User: The target is a muconolactone isomerase domain-containing protein from Bacteroidota.

Target sequence: MNRIAVITTKYASNYPDVDFEALKQKEIPMVMKWKEEGIIENFFVRTDANGAMLFFKDMEMEQVANKIESLPFFPYLEKVEYIDLNKIF

Starting nanobody, numbered sequentially: EVQLVESGGGLVQPGGSLTLSCAASGSISRVDPMAWYRQAPGKKRELVAGIDSGGSTKYMDSVKGRFTISRDNAKNSVYLQMNSLRAEDTAVYYCAARVYLAGPMRTLALYWGQGTLVTVSS

Modelled complex:
Amino acid sequence: MNRIAVITTKYASNYPDVDFEALKQKEIPMVMKWKEEGIIENFFVRTDANGAMLFFKDMEMEQVANKIESLPFFPYLEKVEYIDLNKIF
Amino acid sequence: EVQLVESGGGLVQPGGSLTLSCAASGSISRVDPMAWYRQAPGKKRELVAGIDSGGSTKYMDSVKGRFTISRDNAKNSVYLQMNSLRAEDTAVYYCAARVYLAGPMRTLALYWGQGTLVTVSS
């Protein structure tokens, strides 16, 4: 089974005029829908809030990238990495 | 390491023109797509224009007919020709690209440039 890990980095202090709480409220329903559809296995937020990890199931890398780019946070994600993984357990 | 470097920003009068350039360098297998975003103070960063390696383009509504995006695939470069500039086009413009990294592992990453300021003012 393939997985794609998405690793994001943001530094909210670089965007003091942006209301990240408002963007979060728009983003939550989108990610929750992906969880309900079974296309995300795990979602983690860094303890310093400067990034996240999402694990997508059985999708192509370009499809995952398109979904990430649809998120309200995307314009402020200073780095996004997409890593193709084989699930061993 | 991959870097995106923008150039071409500056001060221009309303009705004027500028060309922005952005080059991706580093350990790159390919780049697709490439895009320009902009952010004015107090506003969201927004997509201005995008282009894929096949030449397919998209534009935000307010810049259609005034801005033209193009790319040079051999140089991993993207350009934004901005004509008929208006005060509301004043922003920091950022280059963005999906980059497939060179190497044995299949890796994709998004990269941003540092931004280039465009000011449209009398």

All structures and binding outcomes here are computed predictions, not measurements.

In the first trial, do the binder mutations glycine 54 to aspartate, arginine 106 to serine, alanine 109 to valine and leucine 110 to aspartate push affinity up or down?

Reply: Down, by prediction, so the starting design remains the baseline. In its CDR3 loop, Arg106 pairs with target Asp84, Ala109 touches target Glu81, and Leu110 rests against target Phe74 and Val80. Gly54, in CDR2, has no steady contact. The variant cannot be placed reliably. Aspartate may suit that hydrophobic patch poorly, but no mutation is isolated.

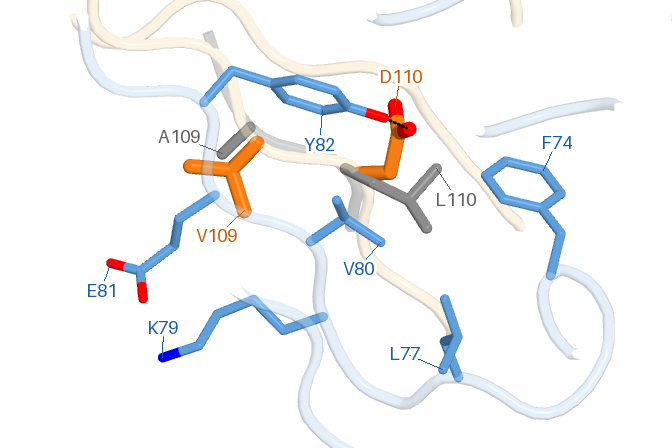
Leucine 110 to aspartate and alanine 109 to valine, with old side chains gray, new ones orange, and target residues including Phe74, Val80 and Glu81 blue. Here and below, any dashes link polar atoms that lie close in one sampled model; the description keeps to bonds found in a majority of the models.

User: Would I regret ordering arginine 98 to lysine, tyrosine 100 to glycine, arginine 106 to serine and leucine 110 to phenylalanine together?

Reply: Probably; predicted binding gets far worse. These CDR3 positions normally reach target Glu69, Glu62, Asp84 and Phe74, respectively. No dependable pose emerges to show which change matters.

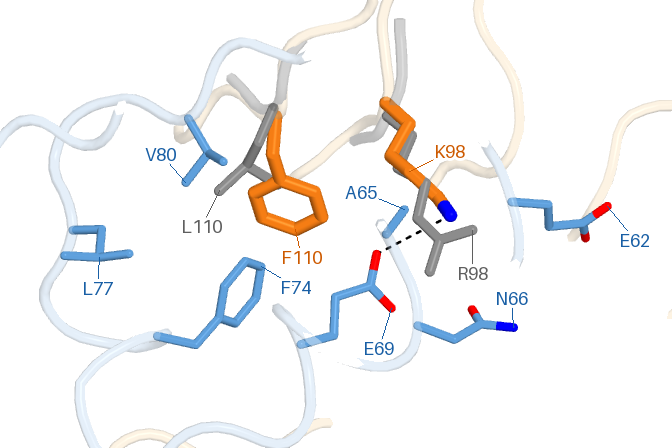
Leucine 110 to phenylalanine and arginine 98 to lysine, near target Asn66, Glu69 and Phe74.

User: Is it correct that arginine 98 to leucine outperforms the baseline?

Reply: No, it is predicted to underperform badly. Binder Arg98 lies against a target helix, touching Ala65, hydrogen bonding to Asn66 and forming a salt bridge with Glu69. Leucine can make neither polar interaction, which may explain why the variant has no convincing pose.

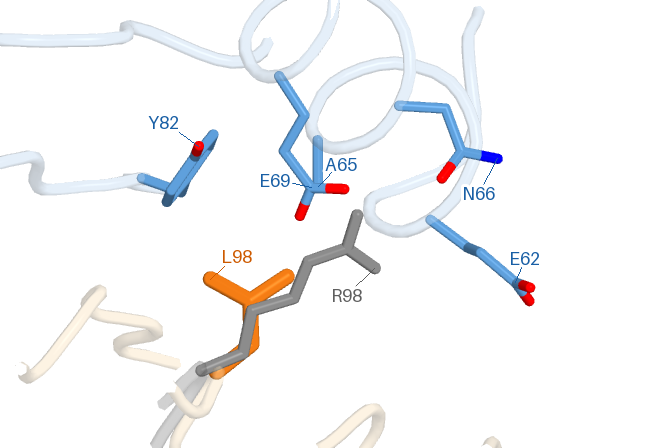
Arginine 98 to leucine, beside target Ala65, Asn66 and Glu69.

User: Does leucine 108 to glutamate make this a better binder?

Reply: No, it is predicted to be about the same. Leu108, in CDR3, sits against target Met61 and Tyr82 and pairs backbones with Tyr82. With glutamate the binder docks differently: the residue touches target Val80 and Tyr82 and hydrogen bonds to both, but approaches the like-charged target Glu69. Gains and losses may cancel.

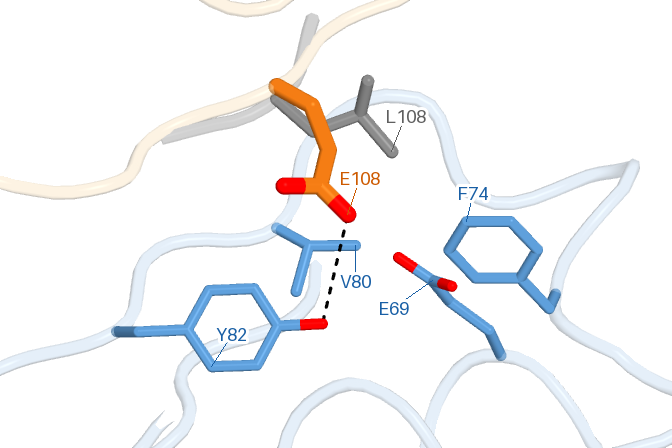
Leucine 108 to glutamate near target Glu69, Val80 and Tyr82, with the old binder overlaid on the new pose.

User: Which way does affinity move with arginine 98 to lysine, tyrosine 100 to proline, leucine 108 to proline and leucine 110 to tyrosine?

Reply: Far down, in the prediction, with no trustworthy pose. Binder Leu108 and Leu110 normally form backbone hydrogen bonds with Tyr82 and Val80 on a target strand. Proline lacks an amide hydrogen and could disrupt that pairing, though any of these mutations may contribute.

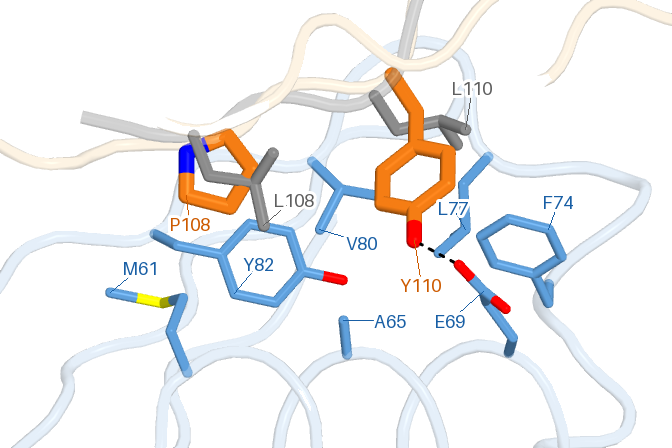
Leucine 110 to tyrosine and leucine 108 to proline, near target Phe74, Val80 and Tyr82.

User: Is arginine 98 to lysine alone something I'd regret ordering?

Reply: Not really; predicted binding is essentially unchanged. The pose differs, however. Binder Lys98 hydrogen bonds to the backbone of target Phe74, Pro75 and Leu77 instead of pairing with Glu69, so even a conservative mutation need not preserve contacts.

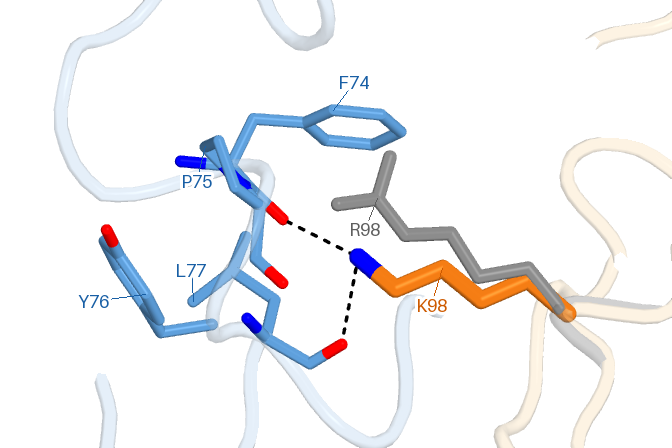
Arginine 98 to lysine near target Phe74, Pro75 and Leu77, with the old binder overlaid on the new pose.

User: Is it fair to say arginine 106 to asparagine beats the baseline?

Reply: No, modelled performance is on par. Binder Arg106 leans on target Met61 and forms a salt bridge with Asp84, whereas asparagine only grazes those residues and Tyr82. That bridge appears dispensable.

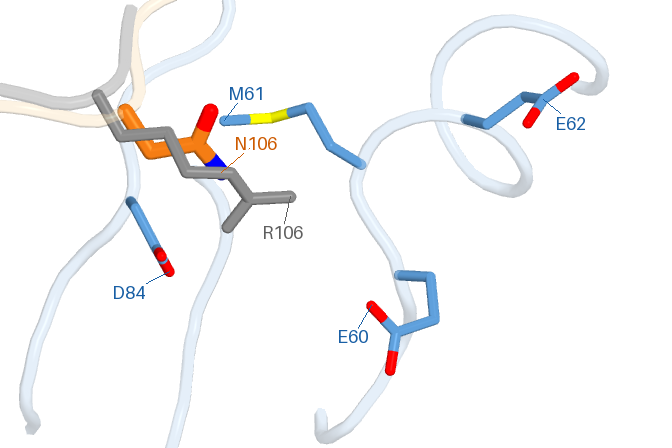
Arginine 106 to asparagine, beside target Met61 and Asp84.

User: Does alanine 109 to valine alone improve the binder?

Reply: Yes, predicted binding improves, and this becomes the baseline. Alanine touches only target Glu81, while valine also reaches Lys79. Its branched side chain favors extended backbones and plausibly covers more of the target strand.

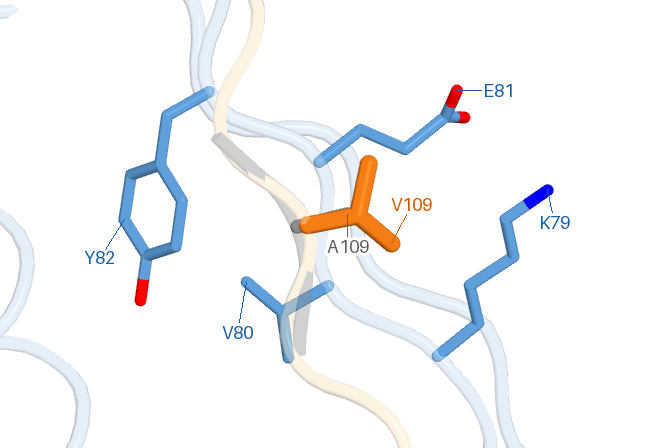
Alanine 109 to valine, beside target Lys79 and Glu81.

User: Does adding leucine 110 to phenylalanine push affinity up or down?

Reply: Up, by prediction, and it joins Val109 in the baseline. Binder Phe110 keeps the backbone bond to target Val80 and the contact with Phe74, while its other packing shifts from Val80 to Glu69. The larger ring may fill this space better, although binder Arg45 stops resting against target Tyr76.

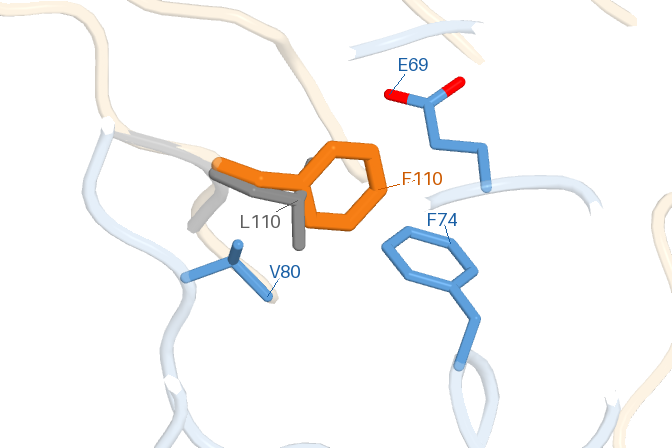
Leucine 110 to phenylalanine, among target Glu69, Phe74 and Val80.

User: Would I regret combining arginine 98 to lysine, leucine 108 to asparagine, valine 109 to methionine and phenylalanine 110 to glutamate?

Reply: Probably; computed binding is far worse, and the pose is uncertain. Polar side chains replace those covering target Met61, Tyr82 and Phe74, and the glutamate could repel target Glu69. The individual effects cannot be separated.

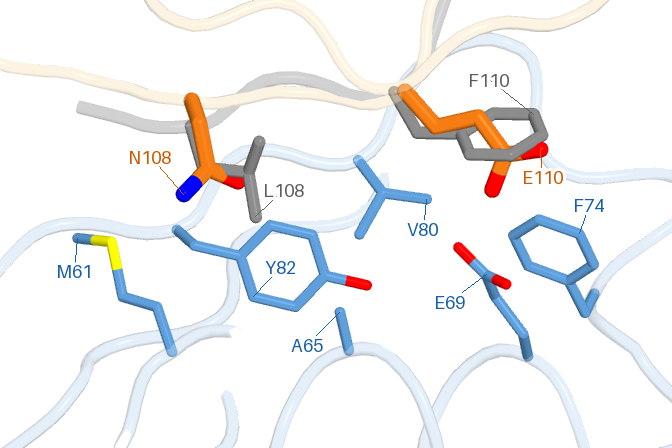
Leucine 108 to asparagine and phenylalanine 110 to glutamate, overlaid on the earlier pose near target Met61, Phe74 and Tyr82.

User: Is it correct that methionine 105 to alanine outperforms the baseline?

Reply: No, they are predicted to be level. Shortening this CDR3 residue removes its contact with target Ile83, and binder Arg106 comes away from target Met61. Neither contact seems essential.

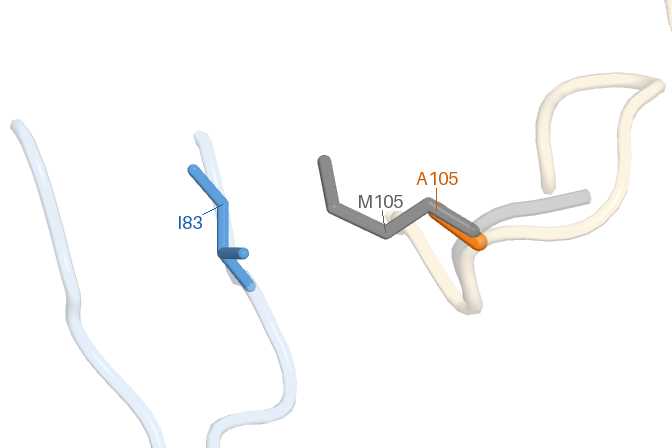
Methionine 105 to alanine, beside target Ile83.

User: Does arginine 98 to histidine make a better binder?

Reply: No, a far worse one in the prediction. Histidine touches target Ala65 and hydrogen bonds to Glu69 and Tyr82, but the salt bridge and the Asn66 bond disappear. Binder Phe110 also shifts from target Glu69 to Val80. Since lysine is tolerated, while leucine and mostly neutral histidine are not, positive charge probably matters here.

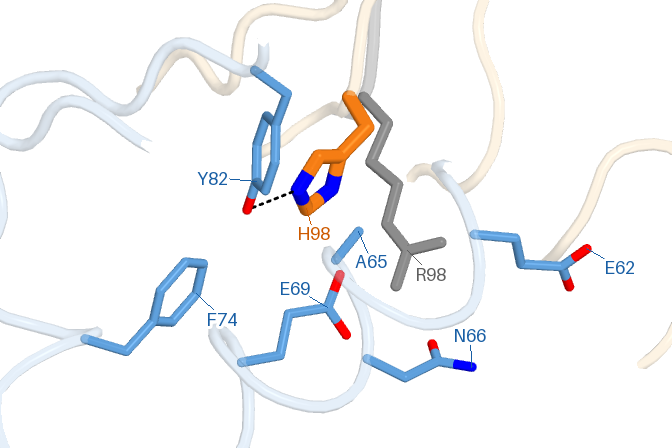
Arginine 98 to histidine, near target Asn66, Glu69 and Tyr82.

User: What is your view of serine 29 to aspartate: affinity up or down?

Reply: Neither, the prediction suggests. This CDR1 position makes no lasting target contact with either side chain.

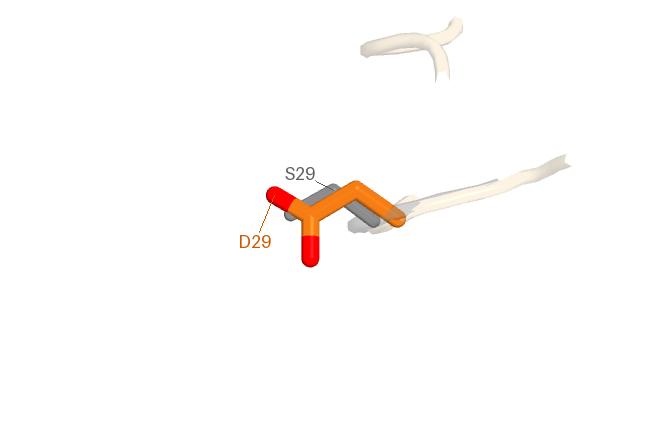
Serine 29 to aspartate, with no target residue close enough to draw.

User: Is phenylalanine 110 to lysine an order I'd regret?

Reply: Probably; predicted binding falls sharply. Lysine gains a salt bridge with target Glu69 and still contacts Phe74 and Val80, while binder Arg45 gains contacts with target Pro75 and Tyr76. The contacts alone don't explain the drop. One possibility is the cost of stripping water from a charge in a hydrophobic site.

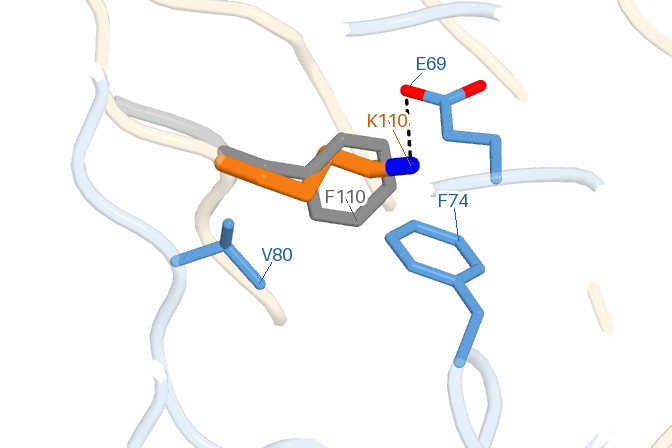
Phenylalanine 110 to lysine, among target Glu69, Phe74 and Val80.

User: Is it correct that arginine 30 to tyrosine, valine 31 to isoleucine, proline 33 to arginine and methionine 105 to alanine together outperform the baseline?

Reply: Correct; predicted binding improves, and all four carry forward. The three CDR1 positions have no steady target contact in either design, and Ala105 gives up target Ile83. Elsewhere, binder Tyr100 gains contact with target Met61, while binder Asp32 approaches the like-charged target Glu62. The loops may settle differently, but the contacts offer no clear explanation, and no single mutation can be credited.

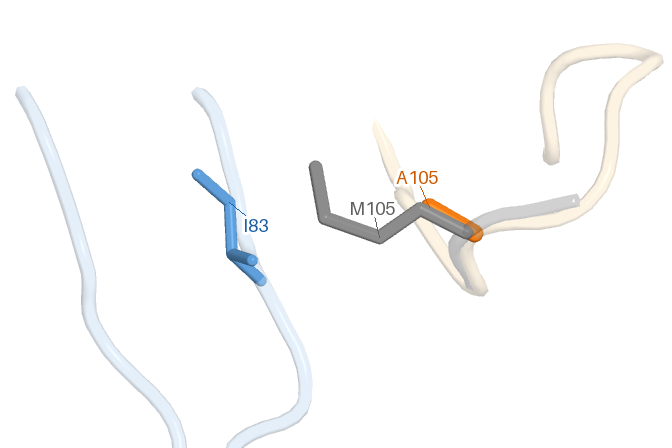
Methionine 105 to alanine, near target Ile83.

User: Does tyrosine 100 to aspartate make this a better binder?

Reply: No, it is predicted to be far worse. Binder Tyr100 lies against target Met61 and Glu62 and hydrogen bonds to Glu62. Aspartate holds no steady contact, probably because it is shorter and repelled by that glutamate.

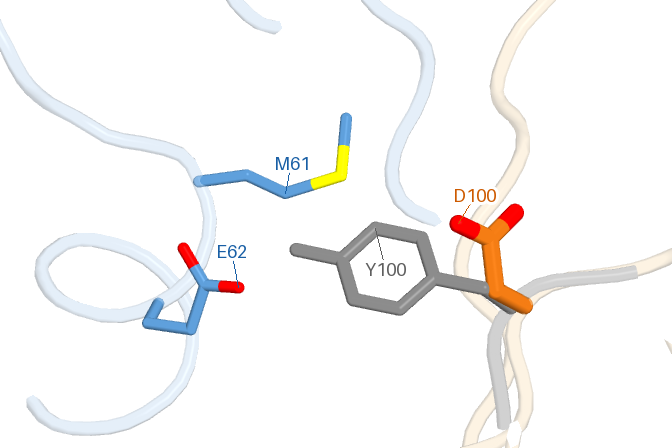
Tyrosine 100 to aspartate, beside target Met61 and Glu62.

User: Which design is best overall, and what does this target want?

Reply: The best carries Tyr30, Ile31, Arg33, Ala105, Val109 and Phe110. It is predicted to bind far better than the start, with moderate confidence in its interface.

Its sequence: EVQLVESGGGLVQPGGSLTLSCAASGSISYIDRMAWYRQAPGKKRELVAGIDSGGSTKYMDSVKGRFTISRDNAKNSVYLQMNSLRAEDTAVYYCAARVYLAGPARTLVFYWGQGTLVTVSS

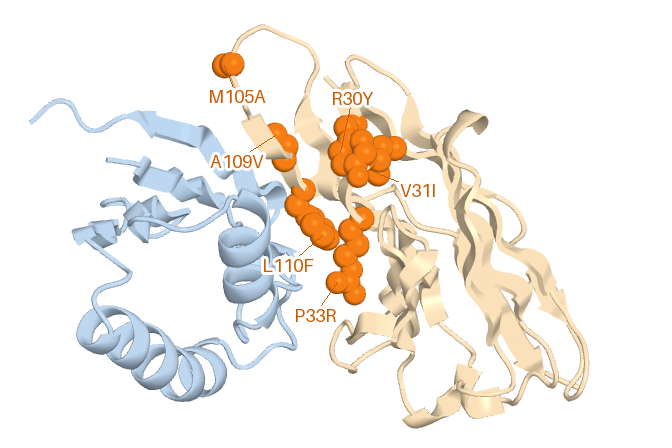
The final complex, with the target pale blue, the binder pale orange and side chains that differ from the start as orange spheres.

The predictions favor a CDR3 that pairs its backbone with the target strand at Val80, Tyr82 and Asp84 while reaching the neighboring acidic helix. On the binder, that means a positive residue at 98, with arginine engaging target Glu69; tyrosine at 100 against target Met61 and Glu62; valine at 109 over target Lys79 and Glu81; and a hydrophobic residue, preferably phenylalanine, at 110 beside target Phe74. Framework Arg45 and Trp112 hold the target loop around Pro75, though neither is tested.

Binder positions 29, 105, 106 and 108 each tolerate the single mutation tried. The predictions argue against removing the charge at 98, placing aspartate at 100 or introducing a charge at 110, even one that gains a salt bridge.